# Editing a nanobody against (R)-specific enoyl-CoA hydratase

Target, (R)-specific enoyl-CoA hydratase: MSNIHIGASASWSKTITMADIRAFAALTGDENPLHVDEAFAQTTRFGRPIAHGMLVASLISTVLSRRLPGPGTIYLSQSLDFVRPVYPGDTITALVEVIEIRDDKPVVTLITRCVNQHGEEVVRGRAVVLAPRT

Starting nanobody, numbered sequentially along its chain: EVQLLESGGGEVQPGGSLRLSCAASGFTISDAFLSWYRQAPGKQREWVSVIALDGTTTYAESVKGRFTISRDNAKNTLYLQMSSLRAEDTAVYYCTSKDLRGLDVDKSPTYWGQGTLVTVKP

The predicted pose of the binder on its target:
């Protein structure tokens, strides 16, 4: 498996589309008009529909499970701050960086963030995961 | 001092190809979030492509399948290979870098090159 060490990092990118937002709303039941109703969204300070913060943050899970620590990773906890809106058409890169590895268990703490195509942070936080056995 | 220098622009016929280069100095490009942007006359600057620290690449829908971003870490150089060029690809192309590692991404500056002009004849 991957060589997990302090400072190791990985990323995953996706363009968030209106179709993705509608699919997430349908799947989860979060049909807040801010996300799915263009007329309502135009009345807000955003002026357009925005992606669910949780949809955007879900890309962190993709990085953890596909890249670092990789397949078999078990999510234990995740903190999230939603710091900028994400609009349909934005390309979001989720990034993770290892900051702590327990001595007694394969428990890994990572800084996690999502940035847009301009390098502006849209989500920040930390994850604690159980890394797969080597 | 961080510097980015684009080259490789020029005139090309529709359907043609060009390769843009961005020579970087003052930092190691494998440590950075590297992008191409473009700006056509009278238009807003638009994002074209990004290559993330781990080499993952992503493209604007308008160029997907036609443009390829890449980097050569030994030469500290970013590239944009453009093919199947169209009149709407005419623009000044800019490379950018931002270091997204560490504790405070918002305090990490974005550096811009001066740009290189690509003209696709009608």
């Amino acid at each position: 498996m991957s060589n997990i060490h302090i400072g190791a990092s990985a990323s995953w990118s996706k363009t968030i589309t209106m179709a993705d937002i509608r699919a997430f709303a349908a799947l989860t039941g979060d049909e807040n008009p801010l996300h799915v109703d263009e007329a309502f969204a135009q009345t807000t300070r955003f002026g357009r529909p925005i992606a669910h913060g949780m949809l955007v943050a879900s890309l962190i899970s993709t990085v953890l499970s596909r890249r670092l620590p990789g397949p078999g990773t078990i999510y234990l906890s995740q903190s999230l701050d939603f710091v900028r809106p994400v609009y349909p058409g934005d390309t979001i890169t989720a990034l993770v960086e290892v900051i702590e590895i327990r001595d007694d268990k394969p428990v890994v703490t990572l800084i996690t963030r999502c940035v847009n195509q301009h390098g502006e942070e849209v989500v920040r936080g930390r994850a604690v995961v159980l890394a797969p056995r080597t | 001092e961080v510097q980015l220098l684009e080259s490789g622009g020029g005139e090309v016929q529709p359907g043609g190809s060009l390769r843009l280069s961005c020579a970087a100095s003052g930092f190691t490009i494998s440590d950075a979030f590297l992008s191409w942007y473009r700006q056509a006359p009278g238009k807003q600057r638009e994002w074209v492509s990004v290559i993330a620290l781990d080499g993952t690449t992503t493209y604007a829908e308008s160029v997907k399948g036609r443009f390829t971003i890449s980097r050569d870490n030994a030469k500290n150089t970013l590239y944009l290979q453009m093919s199947s060029l169209r009149a709407e690809d005419t623009a000044v192309y800019y490379c950018t870098s931002k270091d997204l590692r560490g504790l405070d991404v918002d305090k990490s500056p974005t550096y811009w090159g001066q740009g290189t002009l690509v003209t696709v004849k009608p």

Every structure and outcome here comes from a computed prediction of the interface, with no affinity measured.

## The CDR loops and their surroundings

Problem 1. What does the binder edit T110->S, in CDR3, do to the starting design?

Solution. It gives a poorer predicted binder. T110 only grazes the target's H118, yet the serine variant cannot be placed reliably on the target. Serine keeps the hydroxyl and drops a methyl group, and so faint a contact does not explain the result. The starting design remains the current lead.

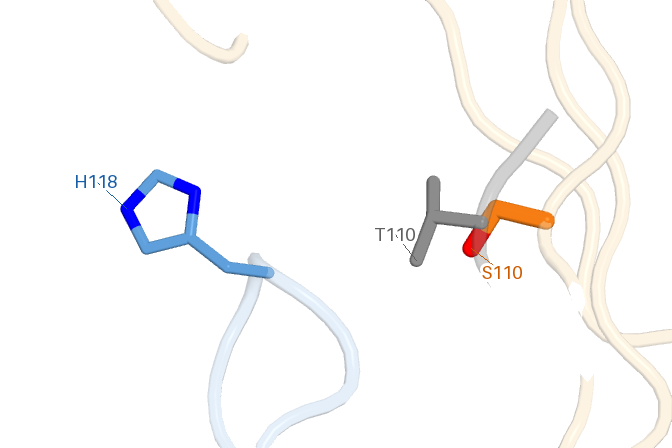
T110->S beside target H118, with the old side chain in gray, the new one in orange and the target in blue. These views use one predicted model apiece and draw its polar contacts as dashes; the discussion ignores those that don't recur across predictions.

Problem 2. How does the binder fare with L53->P in CDR2?

Solution. The edit is expected to enhance affinity greatly, and is carried forward. Leucine brushes target L95, and proline just as lightly brushes target S11. The main changes lie elsewhere: binder V50 and T58 settle against target Q117 and binder D54 against target S13, while binder K98 eases away from target G119. Proline restricts the backbone, so it may hold CDR2 in a shape that seats its neighbors better.

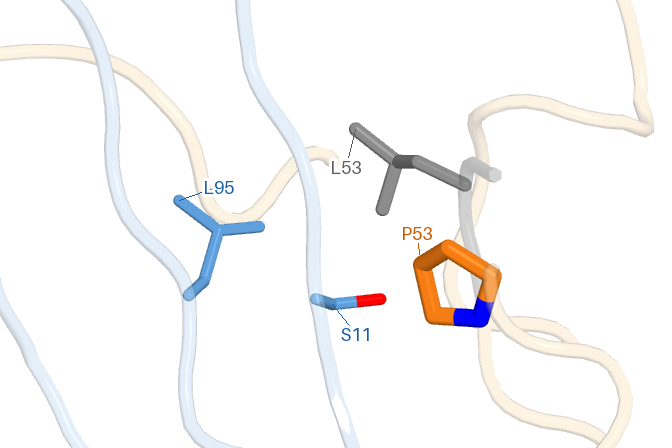
L53->P with target residues S11 and L95.

Problem 3. What follows from K98->Y in the binder's CDR3?

Solution. This is predicted to be very harmful, so K98 stays. In the current lead, the lysine makes only glancing contact with target G119, and with tyrosine no dependable complex emerges. A broad, rigid ring may not fit beside this target loop as a flexible lysine can.

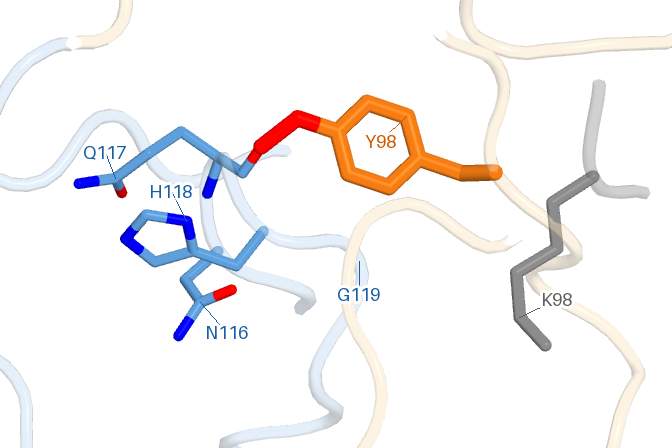
K98->Y beside target N116, Q117, H118 and G119.

Problem 4. What happens when G102->N adds a side chain to the binder's CDR3?

Solution. The variant is a far poorer predicted binder and is set aside. The backbone of G102 hydrogen-bonds to target E97 and R113, whereas the asparagine variant's placement is uncertain. Glycine may permit a backbone bend or a close approach that these bonds need.

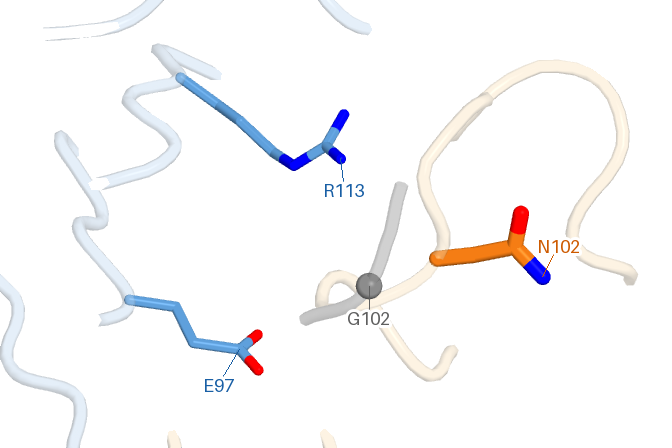
G102->N with target E97 and R113.

## The target's strands and adjoining loops

Problem 5. How does T56->D, in the binder's CDR2, compare with the current lead?

Solution. It is expected to reduce affinity sharply, and threonine is kept. T56 rests against S13 on a target strand, while the aspartate variant finds no convincing position on the target. A negative charge may be costly to shield from water here, especially so near the binder's own D54.

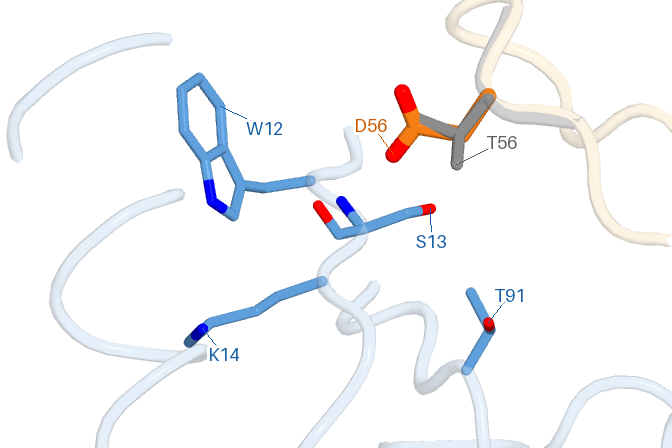
T56->D, laid onto the earlier design's pose, with target W12, S13, K14 and T91.

Problem 6. What is the effect of shortening a binder CDR3 side chain with L100->V?

Solution. The edit is predicted to be harmful and is dropped. L100 lies against the target's hydrophobic L95 and V115, and its backbone hydrogen-bonds to target R113. Valine retains only the L95 contact. Binder R101 also leaves target S9, and binder F33 shifts from target Q117 and G119 to T93. Leucine's extra reach probably helps seat the whole loop.

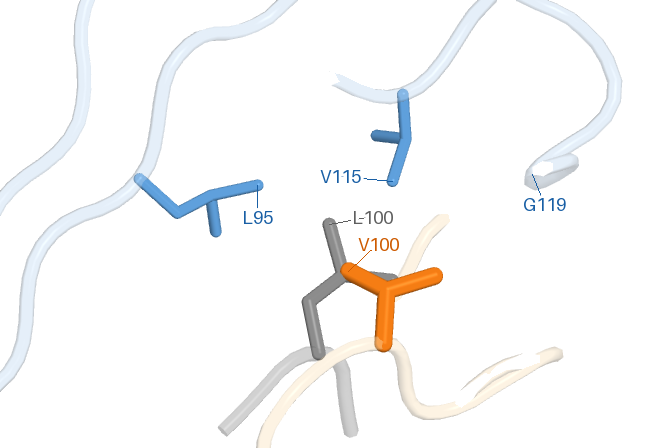
L100->V with target L95, V115 and G119.

Problem 7. What do the binder edits T58->N in CDR2 and L103->A in CDR3 do together?

Solution. They make a better predicted binder, which becomes the current lead. N58 keeps threonine's hydrogen bond and close contact with target T91, gives up target Q117, and adds a hydrogen bond to the backbone of target G89. Its amide seems suited to this polar spot. A103 trades leucine's contact with target I111 for a backbone hydrogen bond to target R113.

Elsewhere, binder L100 gains target T93, binder F33 loses target V115, and binder D54 loses its backbone bond to target S11. Neither edit is tried alone, so the credit cannot be divided.

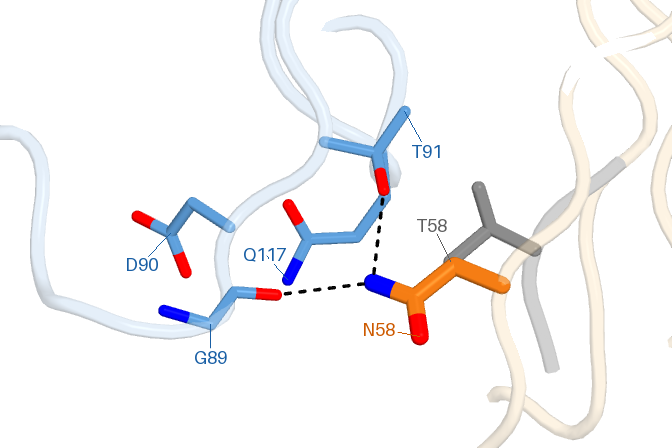
T58->N with target G89, D90, T91 and Q117.

Problem 8. How does the binder respond to F33->S in CDR1 combined with P53->N in CDR2?

Solution. The pair is predicted to be very harmful, and neither edit is kept. F33 leans on target Q117 and G119, while P53 skims target S11 and T93. With both replaced, the complex cannot be modelled with confidence. The loss of nonpolar bulk, a looser CDR2 or both could be responsible.

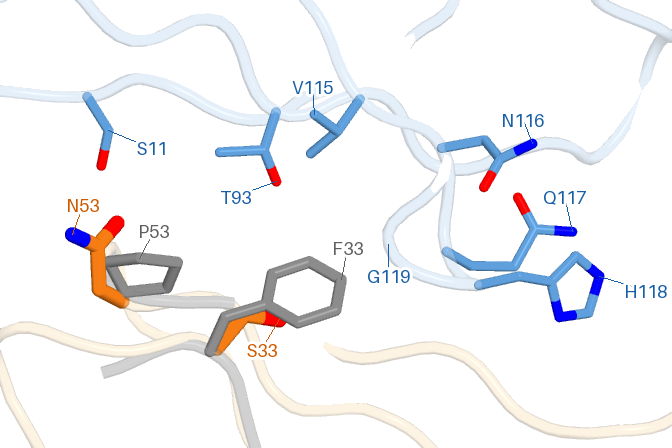
F33->S and P53->N, laid onto the earlier design's pose, with target residues including S11, T93, Q117 and G119.

Problem 9. What comes of pairing T56->S with L100->V in the binder?

Solution. Together they are expected to reduce affinity greatly, so the current lead stands. Lacking threonine's methyl group, S56 hardly reaches target S13. V100 keeps target L95 and V115 and the backbone bond to R113, but loses T93. Binder R101 comes away from target S9 and L95, although binder F33 regains target V115 and binder D54 its backbone bond to target S11. Both edits trim a contacting side chain, and this trial cannot separate their costs.

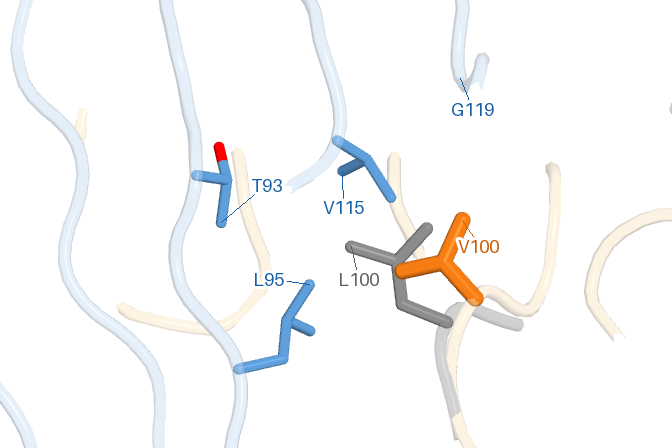
L100->V with target T93, L95, V115 and G119.

Problem 10. What does a polar side chain do in the binder edit L100->Q?

Solution. The result is a much poorer predicted binder, and leucine stays. L100 nestles among target T93, L95 and V115, with its backbone bonded to R113. The glutamine variant has no reliable binding arrangement. Its amide probably finds too few hydrogen-bond partners on this largely nonpolar patch.

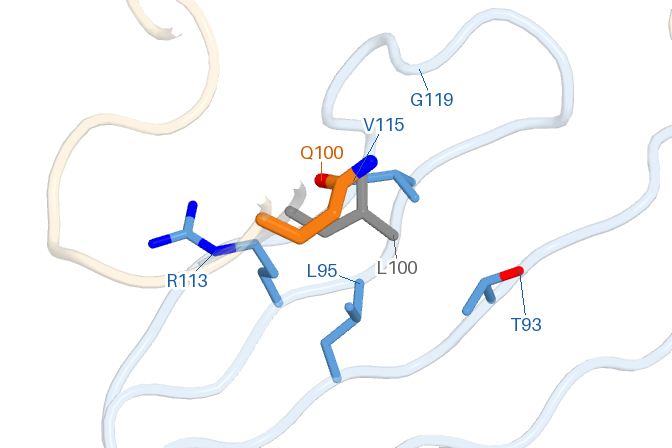
L100->Q with target T93, L95, R113, V115 and G119.

Problem 11. How do the binder edits F33->Y in CDR1 and R101->L in CDR3 fare together?

Solution. This combination is predicted to be very harmful and is discarded. Y33 stays against target Q117 and hydrogen-bonds to the backbone of N116, but loses G119. L101 keeps arginine's contact with target S9 while losing L95. Binder L100 also parts from target T93, binder V105 parts from target E121, and binder G102 loses its bond to target E97. The new hydrogen bond appears not to offset a loosened CDR3, though neither edit can be blamed alone.

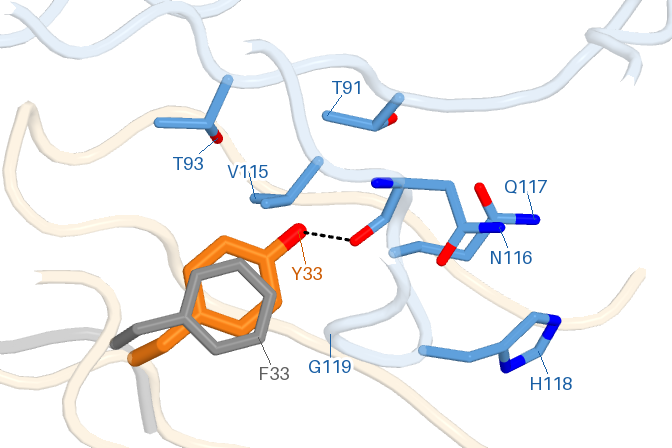
F33->Y with target residues including N116, Q117 and G119.

Problem 12. What happens when L100->F puts an aromatic ring in the binder's CDR3?

Solution. It is expected to reduce affinity substantially, so L100 is retained. Phenylalanine touches target L95 but loses T93, V115 and the backbone bond to R113. Binder R101 loses target S9 and L95, and binder D54 loses a hydrogen bond to target S13. Taken with valine and glutamine, this suggests that the patch selects for leucine's shape as well as its hydrophobicity.

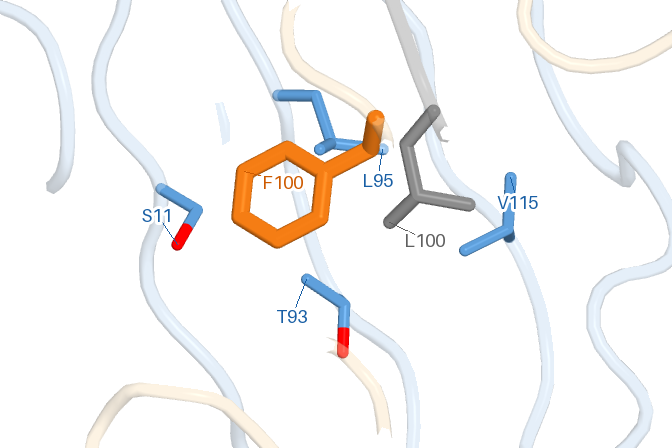
L100->F with target S11, T93, L95 and V115.

Problem 13. What does F33->L, in the binder's CDR1, do to the current lead?

Solution. The edit is predicted to be helpful and joins the current lead. Leucine keeps the contact with target Q117 and gives up G119, while the binder's framework residue Y37 gains a hydrogen bond to target H118. A smaller side chain that is still nonpolar may let this target loop sit better against the framework.

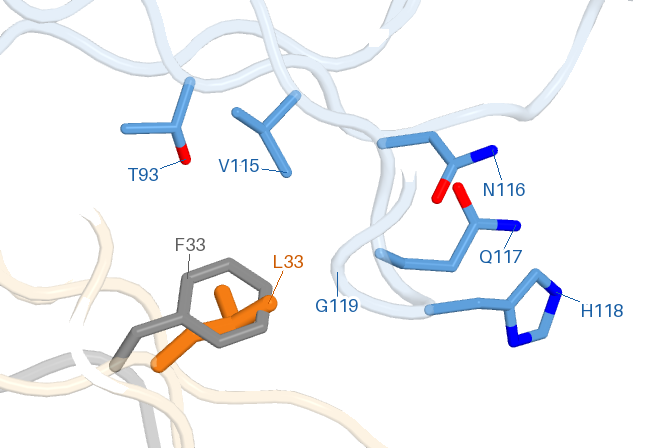
F33->L with target residues including Q117, H118 and G119.

## Side chains along CDR2 and CDR3

Problem 14. How does D54->Y in the binder's CDR2 turn out?

Solution. It yields a far poorer predicted binder, and D54 remains. Aspartate fits against target W12 and S13 and hydrogen-bonds to the S13 backbone. With tyrosine, the prediction settles on no trustworthy complex. The large ring probably cannot reproduce that short polar contact with the strand.

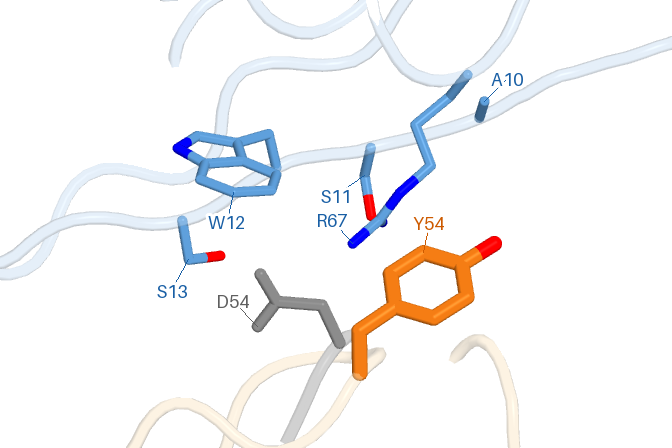
D54->Y, laid onto the earlier design's pose, with target A10, S11, W12, S13 and R67.

Problem 15. What is the effect of removing a charge from the binder's CDR3 with D106->T?

Solution. The edit is predicted to be harmless but offers no clear gain, so it is not adopted. D106 forms salt bridges with target R84 and R124 and a hydrogen bond to the backbone of target E121, but also sits near that glutamate's negative charge. Threonine merely grazes E121. Lost attraction and relieved repulsion may roughly cancel.

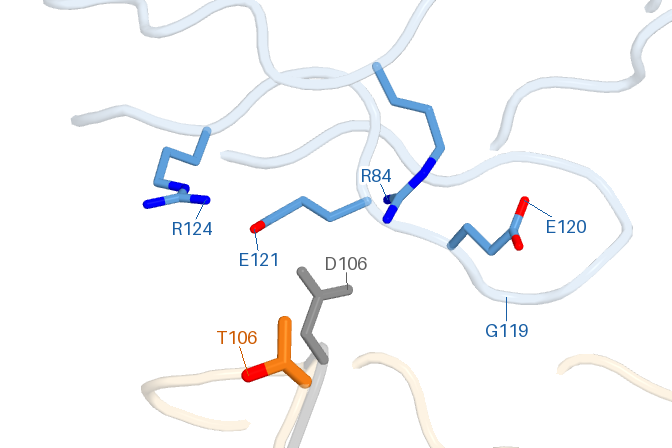
D106->T with target R84, G119, E120, E121 and R124.

Problem 16. How does the binder fare with T57->N in CDR2?

Solution. Predicted affinity is about unchanged, and the current lead keeps T57. Both side chains scarcely reach target T15, which may be why the swap matters little. Binder D106 loses its salt bridge to target R124 at no evident cost.

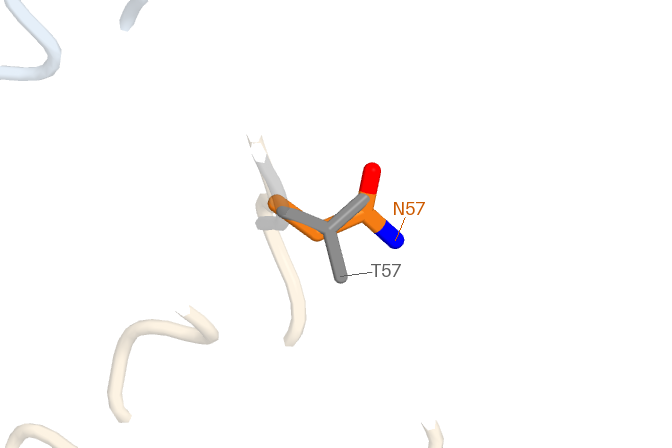
T57->N, with no target residue close enough to be drawn.

Problem 17. With L33 now in the binder, what does L100->V do?

Solution. The edit is again expected to reduce affinity and is not kept. Here leucine contacts target T93 and V115 and bonds through its backbone to R113. Valine holds V115 and picks up L95, but loses T93 and that bond. Binder R101 loses target S9 and L95, and binder D106 its bond to the backbone of target E121. The contact between R101 and S9 disappears in every valine trial, suggesting that the shorter side chain unsettles its neighbor.

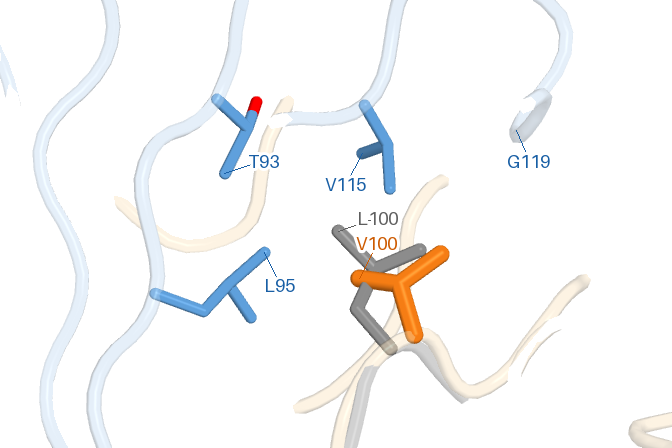
L100->V with target T93, L95, V115 and G119.

## The whole interface

The best design overall comes from trial 13 and carries F33->L, L53->P, T58->N and L103->A. It is a far better predicted binder than the start, and its interface is modelled with confidence.

Final nanobody: EVQLLESGGGEVQPGGSLRLSCAASGFTISDALLSWYRQAPGKQREWVSVIAPDGTTNYAESVKGRFTISRDNAKNTLYLQMSSLRAEDTAVYYCTSKDLRGADVDKSPTYWGQGTLVTVKP

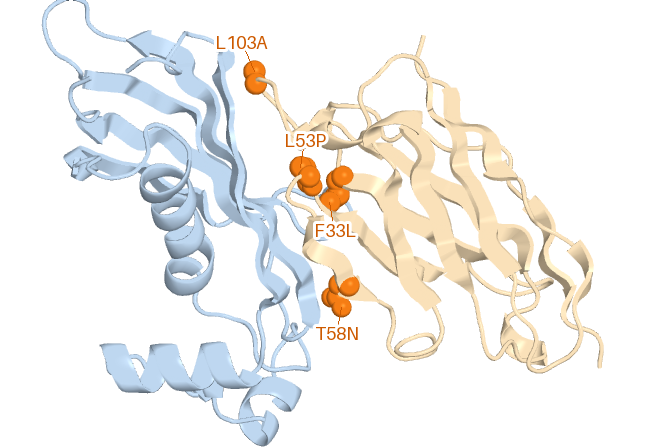
The final complex, with the target in pale blue, the binder in pale orange and the side chains that differ from the start as orange spheres.

In the binder's CDR3, the predictions favor leucine at 100, against target T93 and V115, over the shorter, polar and aromatic alternatives tried. They also favor flexible K98 beside target G119, and glycine at 102, whose backbone bonds to target E97 and R113. Binder R101 spans target S9 and L95, though it is never edited alone. Binder D106 can give way to threonine despite its salt bridges.

In CDR2, they favor proline at 53, probably for loop shape, with compact D54 and uncharged T56 against target S13, while position 57 accepts threonine or asparagine. Binder N58, bonded to target G89 and T91, is favored as a pair with A103 in CDR3. At the target's Q117 and H118 loop, the preference is for a medium-sized nonpolar leucine at binder position 33, alongside binder Y37, W47 and V50.

The predictions argue against aromatic rings at binder positions 54, 98 and 100, aspartate at 56, asparagine at 102 and serine at 110. Overall, they favor side chains that fit closely enough to preserve the backbone hydrogen bonds between the binder's loops and the target's strands.